# Nanobody candidates against a Kazal-like domain-containing protein from *Allacma fusca*

Target, Kazal-like domain-containing protein: MLSVKILIFYHFMISRLIISLWAQVDESTLFSCKKGFECWENATRVPEPVCSSDNVTFPNPAAMKCERICDPEIQKDYNGACTA

Starting nanobody (VHH), numbered sequentially along the chain: EVQLVESGGGLVQAGGSLRLSCAASGFAVDTYGMYWYRQAPGKEREWVAAIRRSGRLQYADSVKGRFTISRDNSKNTVYLQMNSLKPEDTAVYYCNVLMNVGGLLPQRYWGQGTQVTVSS

Computed backbone of the complex, before any changes:
Amino acid sequence: MLSVKILIFYHFMISRLIISLWAQVDESTLFSCKKGFECWENATRVPEPVCSSDNVTFPNPAAMKCERICDPEIQKDYNGACTA
Amino acid sequence: EVQLVESGGGLVQAGGSLRLSCAASGFAVDTYGMYWYRQAPGKEREWVAAIRRSGRLQYADSVKGRFTISRDNSKNTVYLQMNSLKPEDTAVYYCNVLMNVGGLLPQRYWGQGTQVTVSS
């Protein structure tokens, strides 16, 4: 009985923490400038990870294209998430 | 935890020099691009300089020939050497990095900034 209440409380607390962290994510911080974020607001959300020349994983090529508005020197290094 | 701490700002006469430091913790400065920005009162934050992961250097036109960005990997620190300072260089100077922490969405981390004031 006590271990079940502890497990339920633990799962409830983890779920609340995950929701709170997710709700606090501000995508505007992804971009070097406001125009890059405005570009992202109108861009596709289809996941297609790409690794940039500065070892940054972008969620898709559209996100990297939007960041290029702010930092034109960013280039794709390869498809897929950055590897260590 | 990712942190950036700028230092080295101050009051200087026009034509003078200052060297800013950006001490990083929680990541290695040579694994990402590192950037300097500045913001004057009432103006938008503007890019000043970058050092790419590759070591390639880039500067805004307004500072080319006067400012030099560099890094010292042994101290995990990025520098901005500012020479021939002008009153229009007066601003709070920030370093930043864009990097992935804990997910596929990158996050931009900013330091607290250091004030540079150039008197005429």

The structures here were computed, and every verdict on binding came from predicted interface scores, not from measured affinities.

## CDR3 beside T29, T57 and E67

With N100→T, L105→P and R108→T in place, binding to the target was predicted to be far weaker than for the starting design. All three positions are in CDR3. N100 had hydrogen-bonded to the backbone of the target's T57, L105 had packed on L30 and P59, and R108 had formed a salt bridge with E67. The model gave no trustworthy arrangement for the replacements, so the loss could not be assigned to any one of them. The starting design stayed the working design.

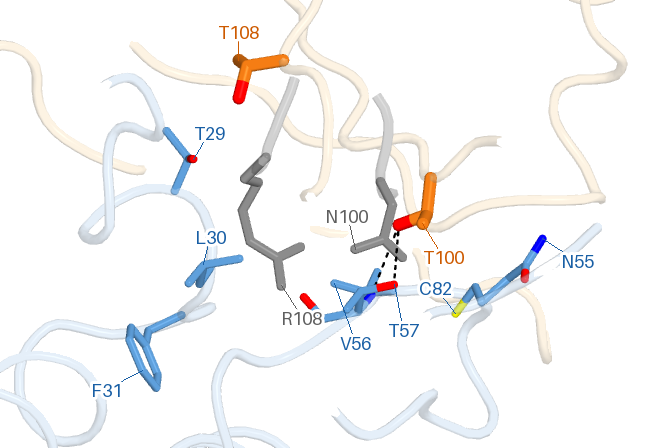
Close-up of N100→T and R108→T (old side chains gray, new ones orange) near target residues T29, L30, F31, N55, V56, T57 and C82 (blue). Each close-up shows one of several predicted models, with close polar atoms joined by dashes; the text follows the consensus of the predictions, so the two can differ.

## CDR2 and CDR1 beside D54 and E73

Once a candidate adopted R53→K, L105→P and Q107→I, the binder was predicted to hold the target more tightly. In CDR2, K53 gave up R53's salt bridge with D77 and its side-chain hydrogen bond to S53, but kept the backbone hydrogen bond to D54 and the packing there. In CDR3, P105 moved from L30 and P59 to D26, while I107 made only slight contact with T29. The neighboring L104 now packed on T57 and F58, which may have helped. The three substitutions were not separated, and all became part of the working design.

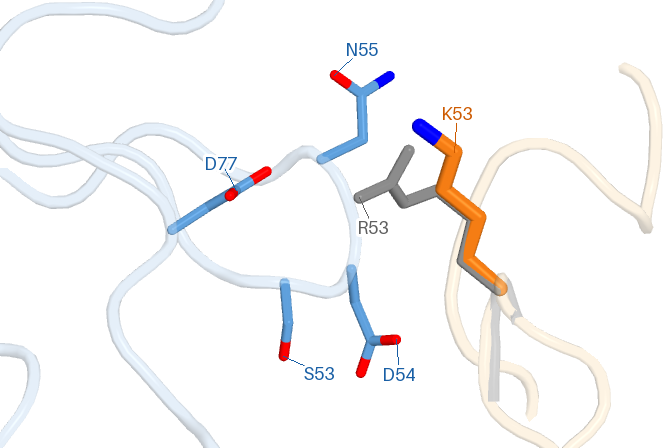
Close-up of R53→K near target residues S53, D54, N55 and D77.

Here A28→T in CDR1 and Q58→D in CDR2 raised predicted binding. Position 28 had no steady contact with the target before or after. Q58 had hydrogen-bonded to E73, a loop residue. D58 still packed there, but set one negative charge near another, and R56 lost its salt bridge with E73. On charge alone this looks unfavorable, so the contacts do not explain the gain. Both substitutions were carried forward.

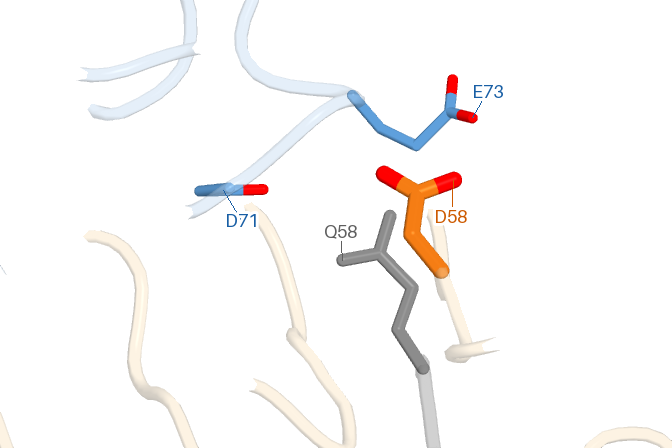
Close-up of Q58→D near target residues D71 and E73.

Assuming the binder acquired Y32→T, its complex with the target was predicted to be more stable. Y32, in CDR1, had packed its ring on V56. T32 gave up that contact, and its side chain hydrogen-bonded to the backbone of D54 instead. A small polar side chain plausibly suited this polar stretch of backbone better than a bulky ring. T32 joined the working design.

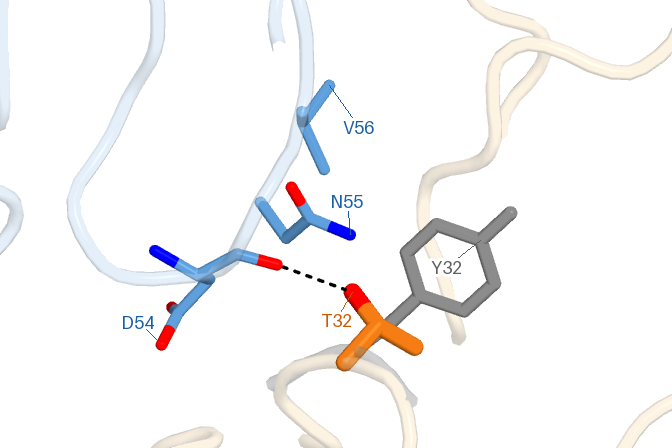
Close-up of Y32→T near target residues D54, N55 and V56.

## The middle of CDR1 and the arms of CDR3

With Y35→R and N100→T in place, binding was predicted to be far weaker than for the working design. In CDR1, Y35's hydrogen bond to D54 gave way to salt bridges from R35 to D54 and D71. In CDR3, T100 kept the hydrogen bond to the backbone of T57 but lost N100's packing on that residue. Nearby, K53 no longer packed on D54, nor L98 on L30. The added charge pairing evidently did not make up for the other changes, though the pair left each share unclear. The working design was unchanged.

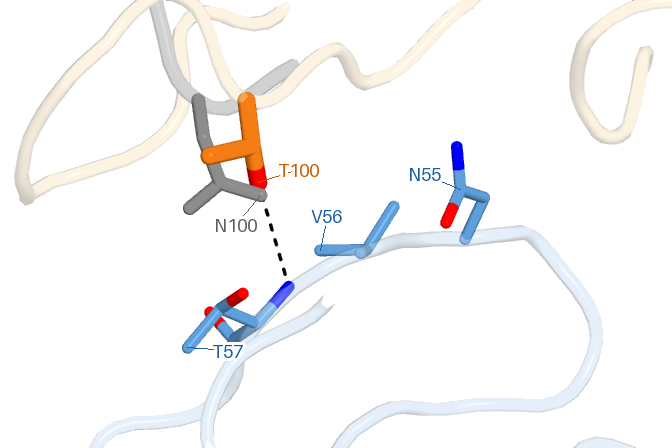
Close-up of N100→T near target residues N55, V56 and T57.

Here T31→Q, L104→S and R108→Y sharply lowered predicted binding. T31 had made only light contact with D54 and N55, whereas L104 had packed on T57, F58 and P59, and R108 had paired with E67. The model was unsure where any of the new side chains went. Losing both a hydrophobic side chain and a positive charge could account for the drop, but the candidate did not show which mattered. None of the three was kept.

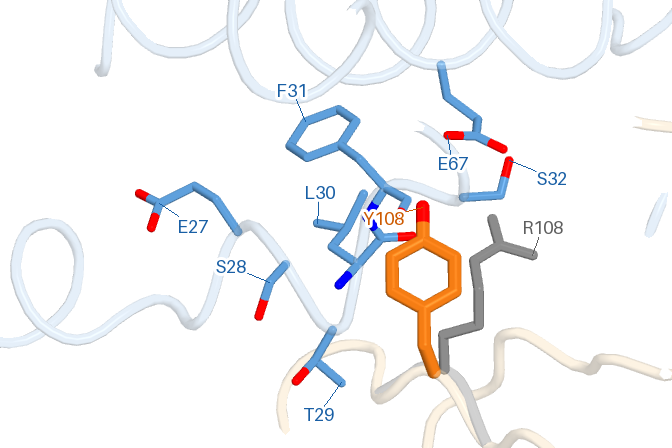
Close-up of R108→Y, with the variant laid onto the earlier design's pose, near target residues E27, S28, T29, L30, F31, S32 and E67.

Once N100→T was adopted on its own, the binder was predicted to hold the target far more loosely. N100 had both hydrogen-bonded to the backbone of T57 and packed on that strand residue. For T100 there was no reliable placement. Threonine is shorter and lacks asparagine's amide, which may be why it was a poor stand-in. N100 stayed.

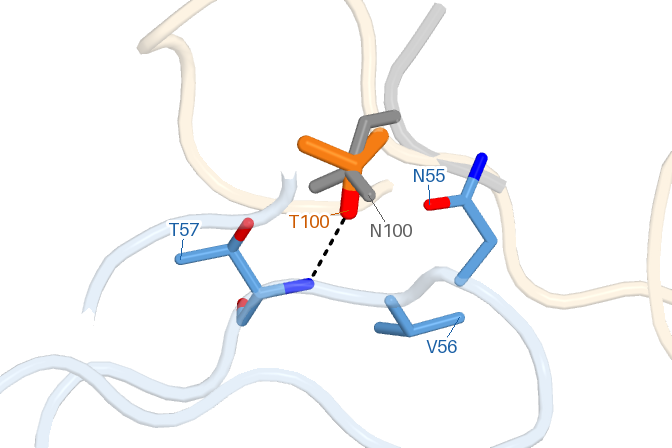
Close-up of N100→T near target residues N55, V56 and T57.

Assuming the binder acquired N100→T and R108→T together, its complex was predicted to be far less stable. The whole binder shifted on the target. T100 now hydrogen-bonded to the backbone of N55 and packed on C82, while T108 touched only T29. R52 took up a salt bridge with E67, but T32 and Y35 lost their hydrogen bonds to D54. The new contacts apparently did not replace the old set, and the working design stood.

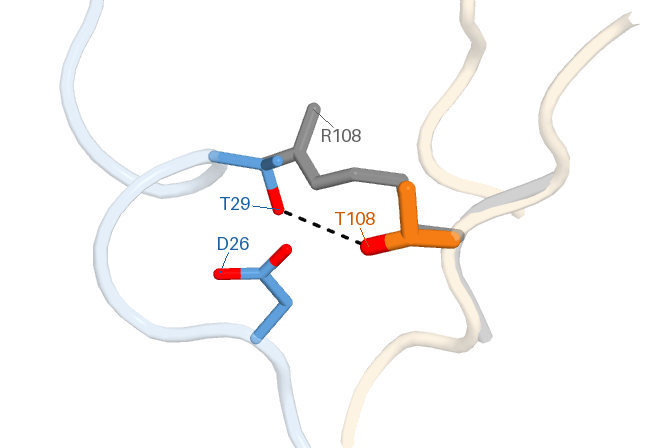
Close-up of R108→T, with the old binder laid onto the new pose, near target residues D26 and T29.

## CDR1 beside D54 and D71, and CDR3 beside E67

With G33→R in place, binding was predicted to be far weaker than for the working design. G33, in CDR1, had only brushed D54. R33 formed salt bridges with both D54 and D71, but R52 lost its salt bridge and packing with D54 and turned to E73. The new arginine probably competed with R52 for the same acid. G33 was retained.

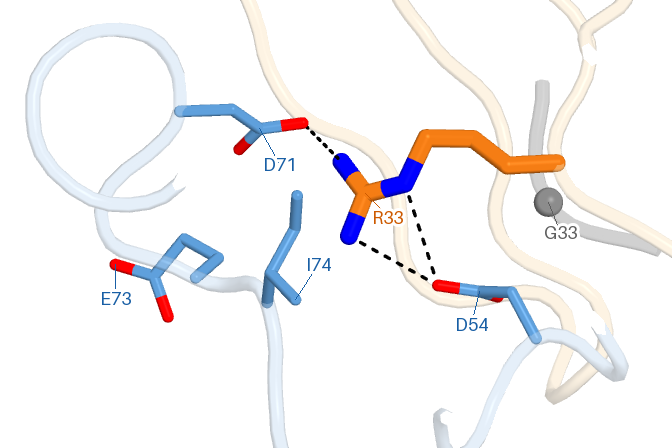
Close-up of G33→R near target residues D54, D71, E73 and I74.

Here Y35→F in CDR1 and L98→D in CDR3 greatly lowered predicted binding. Y35 had hydrogen-bonded to D54, which phenylalanine cannot do, and L98 had packed on L30, V56 and F58. Neither replacement settled into a dependable position. A charged aspartate is a poor match for that hydrophobic patch, although the pair did not isolate its effect. Both original residues stayed.

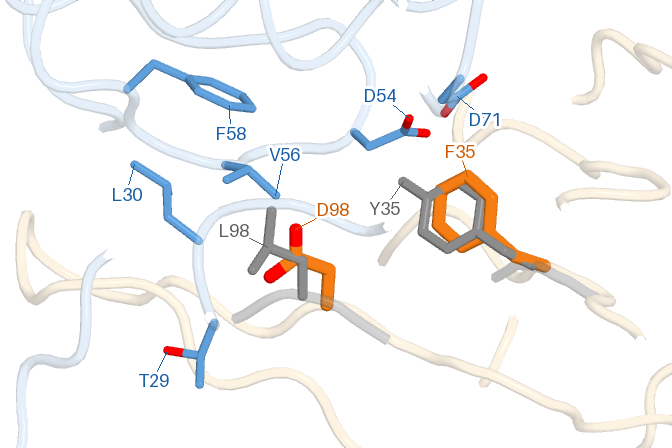
Close-up of L98→D and Y35→F near target residues T29, L30, D54, V56, F58 and D71.

Once Y35→R was adopted alone, the binder was predicted to hold the target more loosely. R35 again formed salt bridges with D54 and D71 in place of the tyrosine's hydrogen bond to D54. Y37 gained a hydrogen bond to the backbone of C70, while E44 lost its packing on K34. These contacts do not account for the loss: on paper, the charges matched. Y35 stayed in the working design.

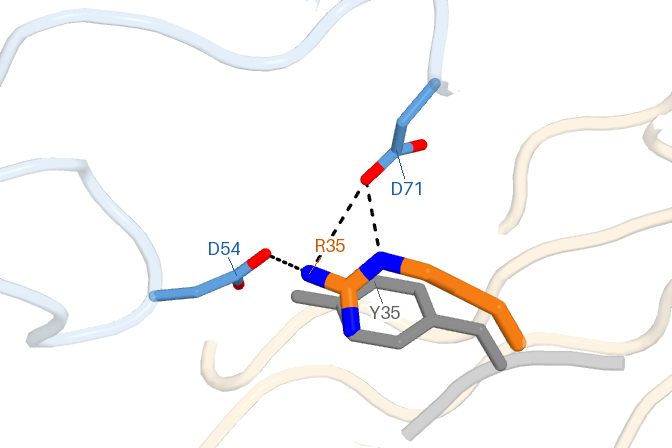
Close-up of Y35→R near target residues D54 and D71.

Assuming the binder acquired R108→T alone, its complex was predicted to be far less stable. R108 had reached E67 through a salt bridge, and also contacted T29, L30 and S32. T108 kept only a hydrogen bond and packing with T29, and the binder shifted as a whole, costing T32 its hydrogen bond to the backbone of D54. Threonine has no charge to offer E67, a likely part of the loss. R108 was kept.

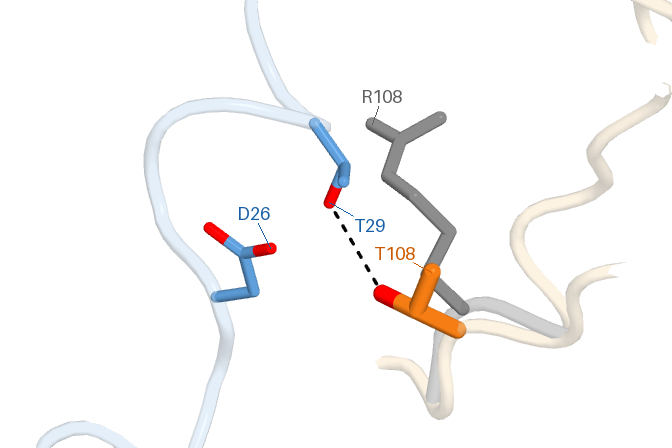
Close-up of R108→T, with the old binder laid onto the new pose, near target residues D26 and T29.

## CDR3 from L98 to I107

With G103→A in place, binding was predicted to be weaker than for the working design. G103 had no steady contact of its own, and A103 barely met W22. The changes lay beside it: N100 packed on V56 instead of T57, and L104 lost its packing on T57 and P59. Glycine is unusually flexible, so even a small side chain may have disturbed the loop. G103 remained.

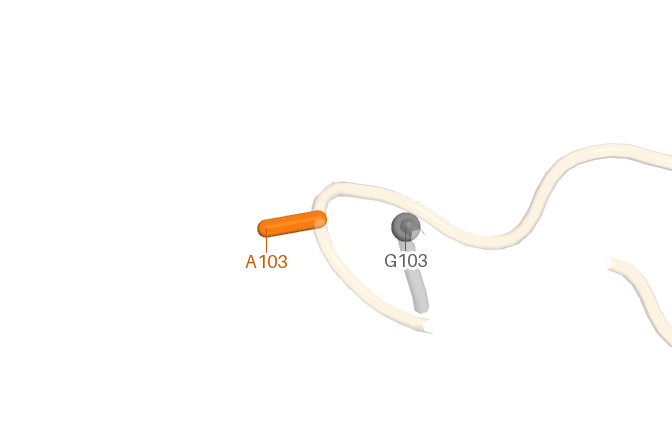
Close-up of G103→A, with no target residue close enough to be drawn.

Here L98→F strongly lowered predicted binding. F98 packed on the same three target residues as L98 had: L30, V56 and F58. Around it, however, K53 lost its packing on D54, N100 on T57 and L104 on P59. The larger aromatic ring may have pushed these neighbors out of place. L98 was retained.

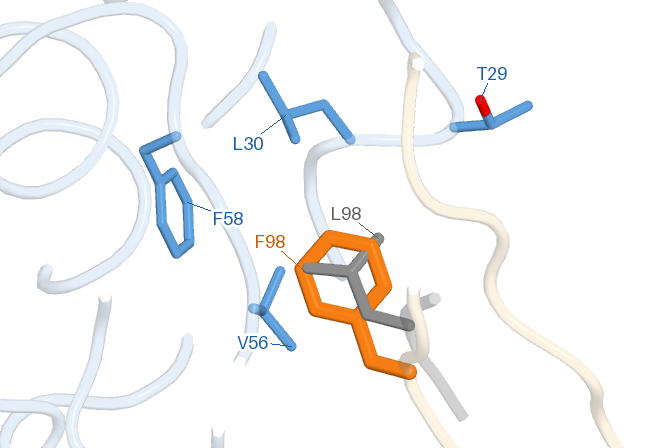
Close-up of L98→F near target residues T29, L30, V56 and F58.

Once T31→S, P105→M and P106→V were adopted, the binder was predicted to hold the target more loosely. S31 touched D54 and N55 as lightly as T31 had. M105 lost P105's faint contact with V25 and L30, and V106 still packed on L30 but no longer on V56. Less hydrophobic contact is a plausible cause, but the three were never tested apart. The working design did not change.

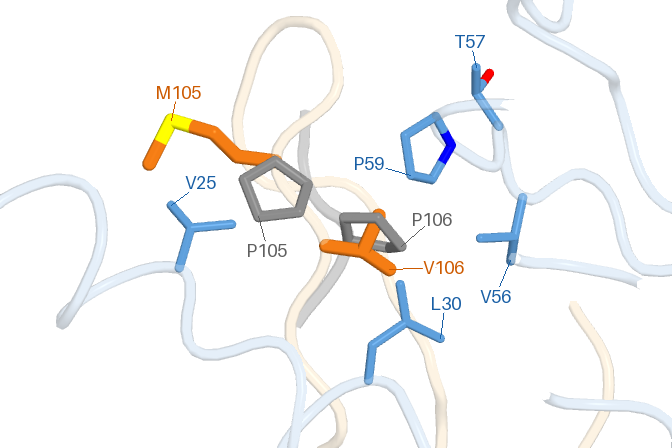
Close-up of P106→V and P105→M near target residues V25, L30, V56, T57 and P59.

Assuming the binder acquired T32→I and N100→E, its complex was predicted to be far less stable. T32 had hydrogen-bonded to the backbone of D54, and N100 to that of T57. No convincing placement emerged for either new residue. Isoleucine's side chain cannot hydrogen-bond and glutamate adds a negative charge, so either could have done harm. Both were dropped.

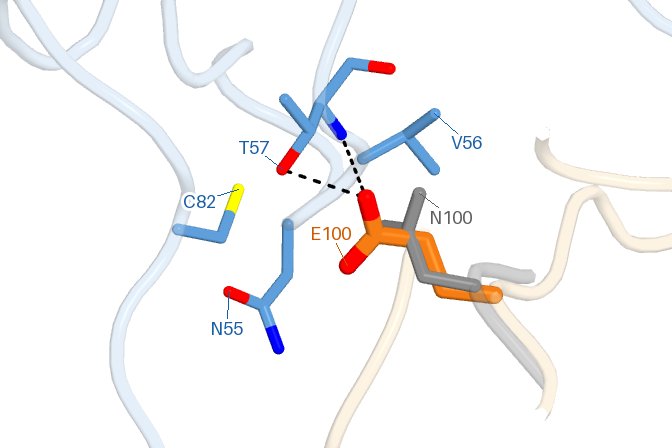
Close-up of N100→E near target residues N55, V56, T57 and C82.

With I107→Q in place, which restored the starting residue, binding was predicted to be far weaker than for the working design. I107 had only grazed T29, and Q107 had no steady contact at all. So small a change in contact does not explain so large a loss. I107 stayed.

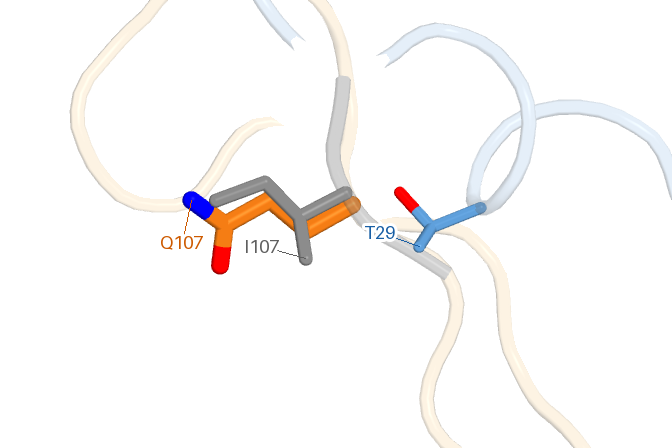
Close-up of I107→Q near target residue T29.

## CDR1 at Y35

Here Y35→N kept predicted binding about steady. The tyrosine's hydrogen bond to D54 disappeared, and N35 made only slight contact with D71. That hydrogen bond therefore seemed to contribute little overall. With no clear gain, the working design kept Y35.

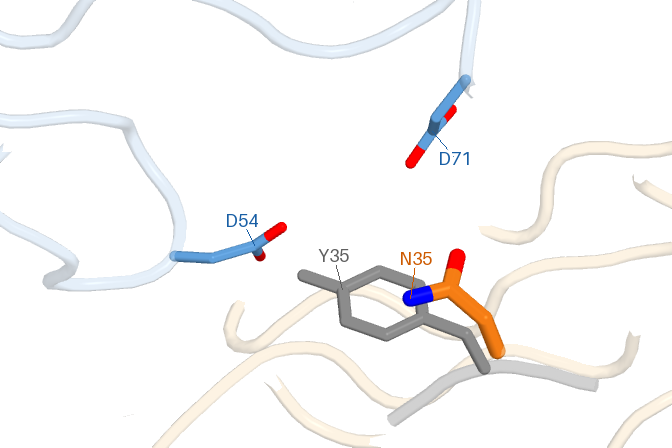
Close-up of Y35→N near target residues D54 and D71.

## The best design

The overall best was the candidate that added Y32→T. It carried A28→T, Y32→T, R53→K, Q58→D, L105→P and Q107→I, and was predicted to bind far better than the starting design: EVQLVESGGGLVQAGGSLRLSCAASGFTVDTTGMYWYRQAPGKEREWVAAIRKSGRLDYADSVKGRFTISRDNSKNTVYLQMNSLKPEDTAVYYCNVLMNVGGLPPIRYWGQGTQVTVSS

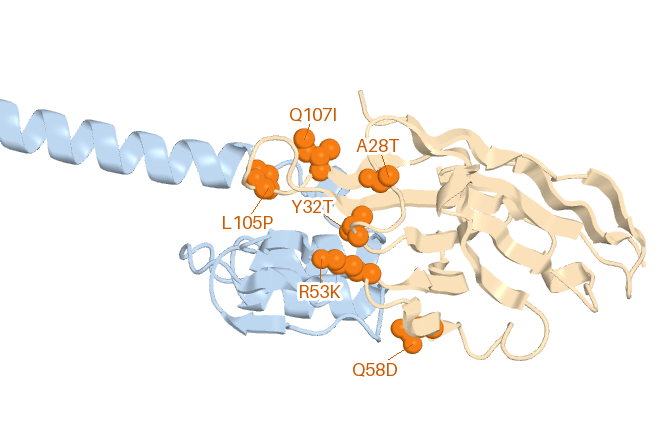
The whole final complex, with the target pale blue, the binder pale orange and the side chains that differ from the start shown as orange spheres.

## What this target wants from a binder

The predictions favor a CDR3 that combines hydrophobic and polar contacts. At 98, leucine suits the patch formed by the target's L30, V56 and F58; phenylalanine did much worse despite touching the same residues. L104 and P106 add hydrophobic packing, though their replacements were tried only in combinations. N100 is best left alone, since threonine by itself was costly. R108 should keep its positive charge for E67. I107 is also worth keeping, for reasons the contacts do not show, and G103 is better without a side chain.

Near the acidic D54 and D71, R52 supplies the positive charge in the best design, although it was never varied. More arginine nearby was not better: it lowered predicted binding at both 33 and 35. Position 35 tolerated asparagine, so its tyrosine does not look essential. At 32, a small side chain able to hydrogen-bond to the backbone of D54 was favored over tyrosine.

K53 and D58 both belong to the best design, but each arrived with other substitutions, so their own value is uncertain. D58 also sits near the like-charged E73, and is not a reason to add more negative charge there. The main things to avoid are losing R108's charge, altering N100 or enlarging L98, and judging a substitution by its new salt bridges alone.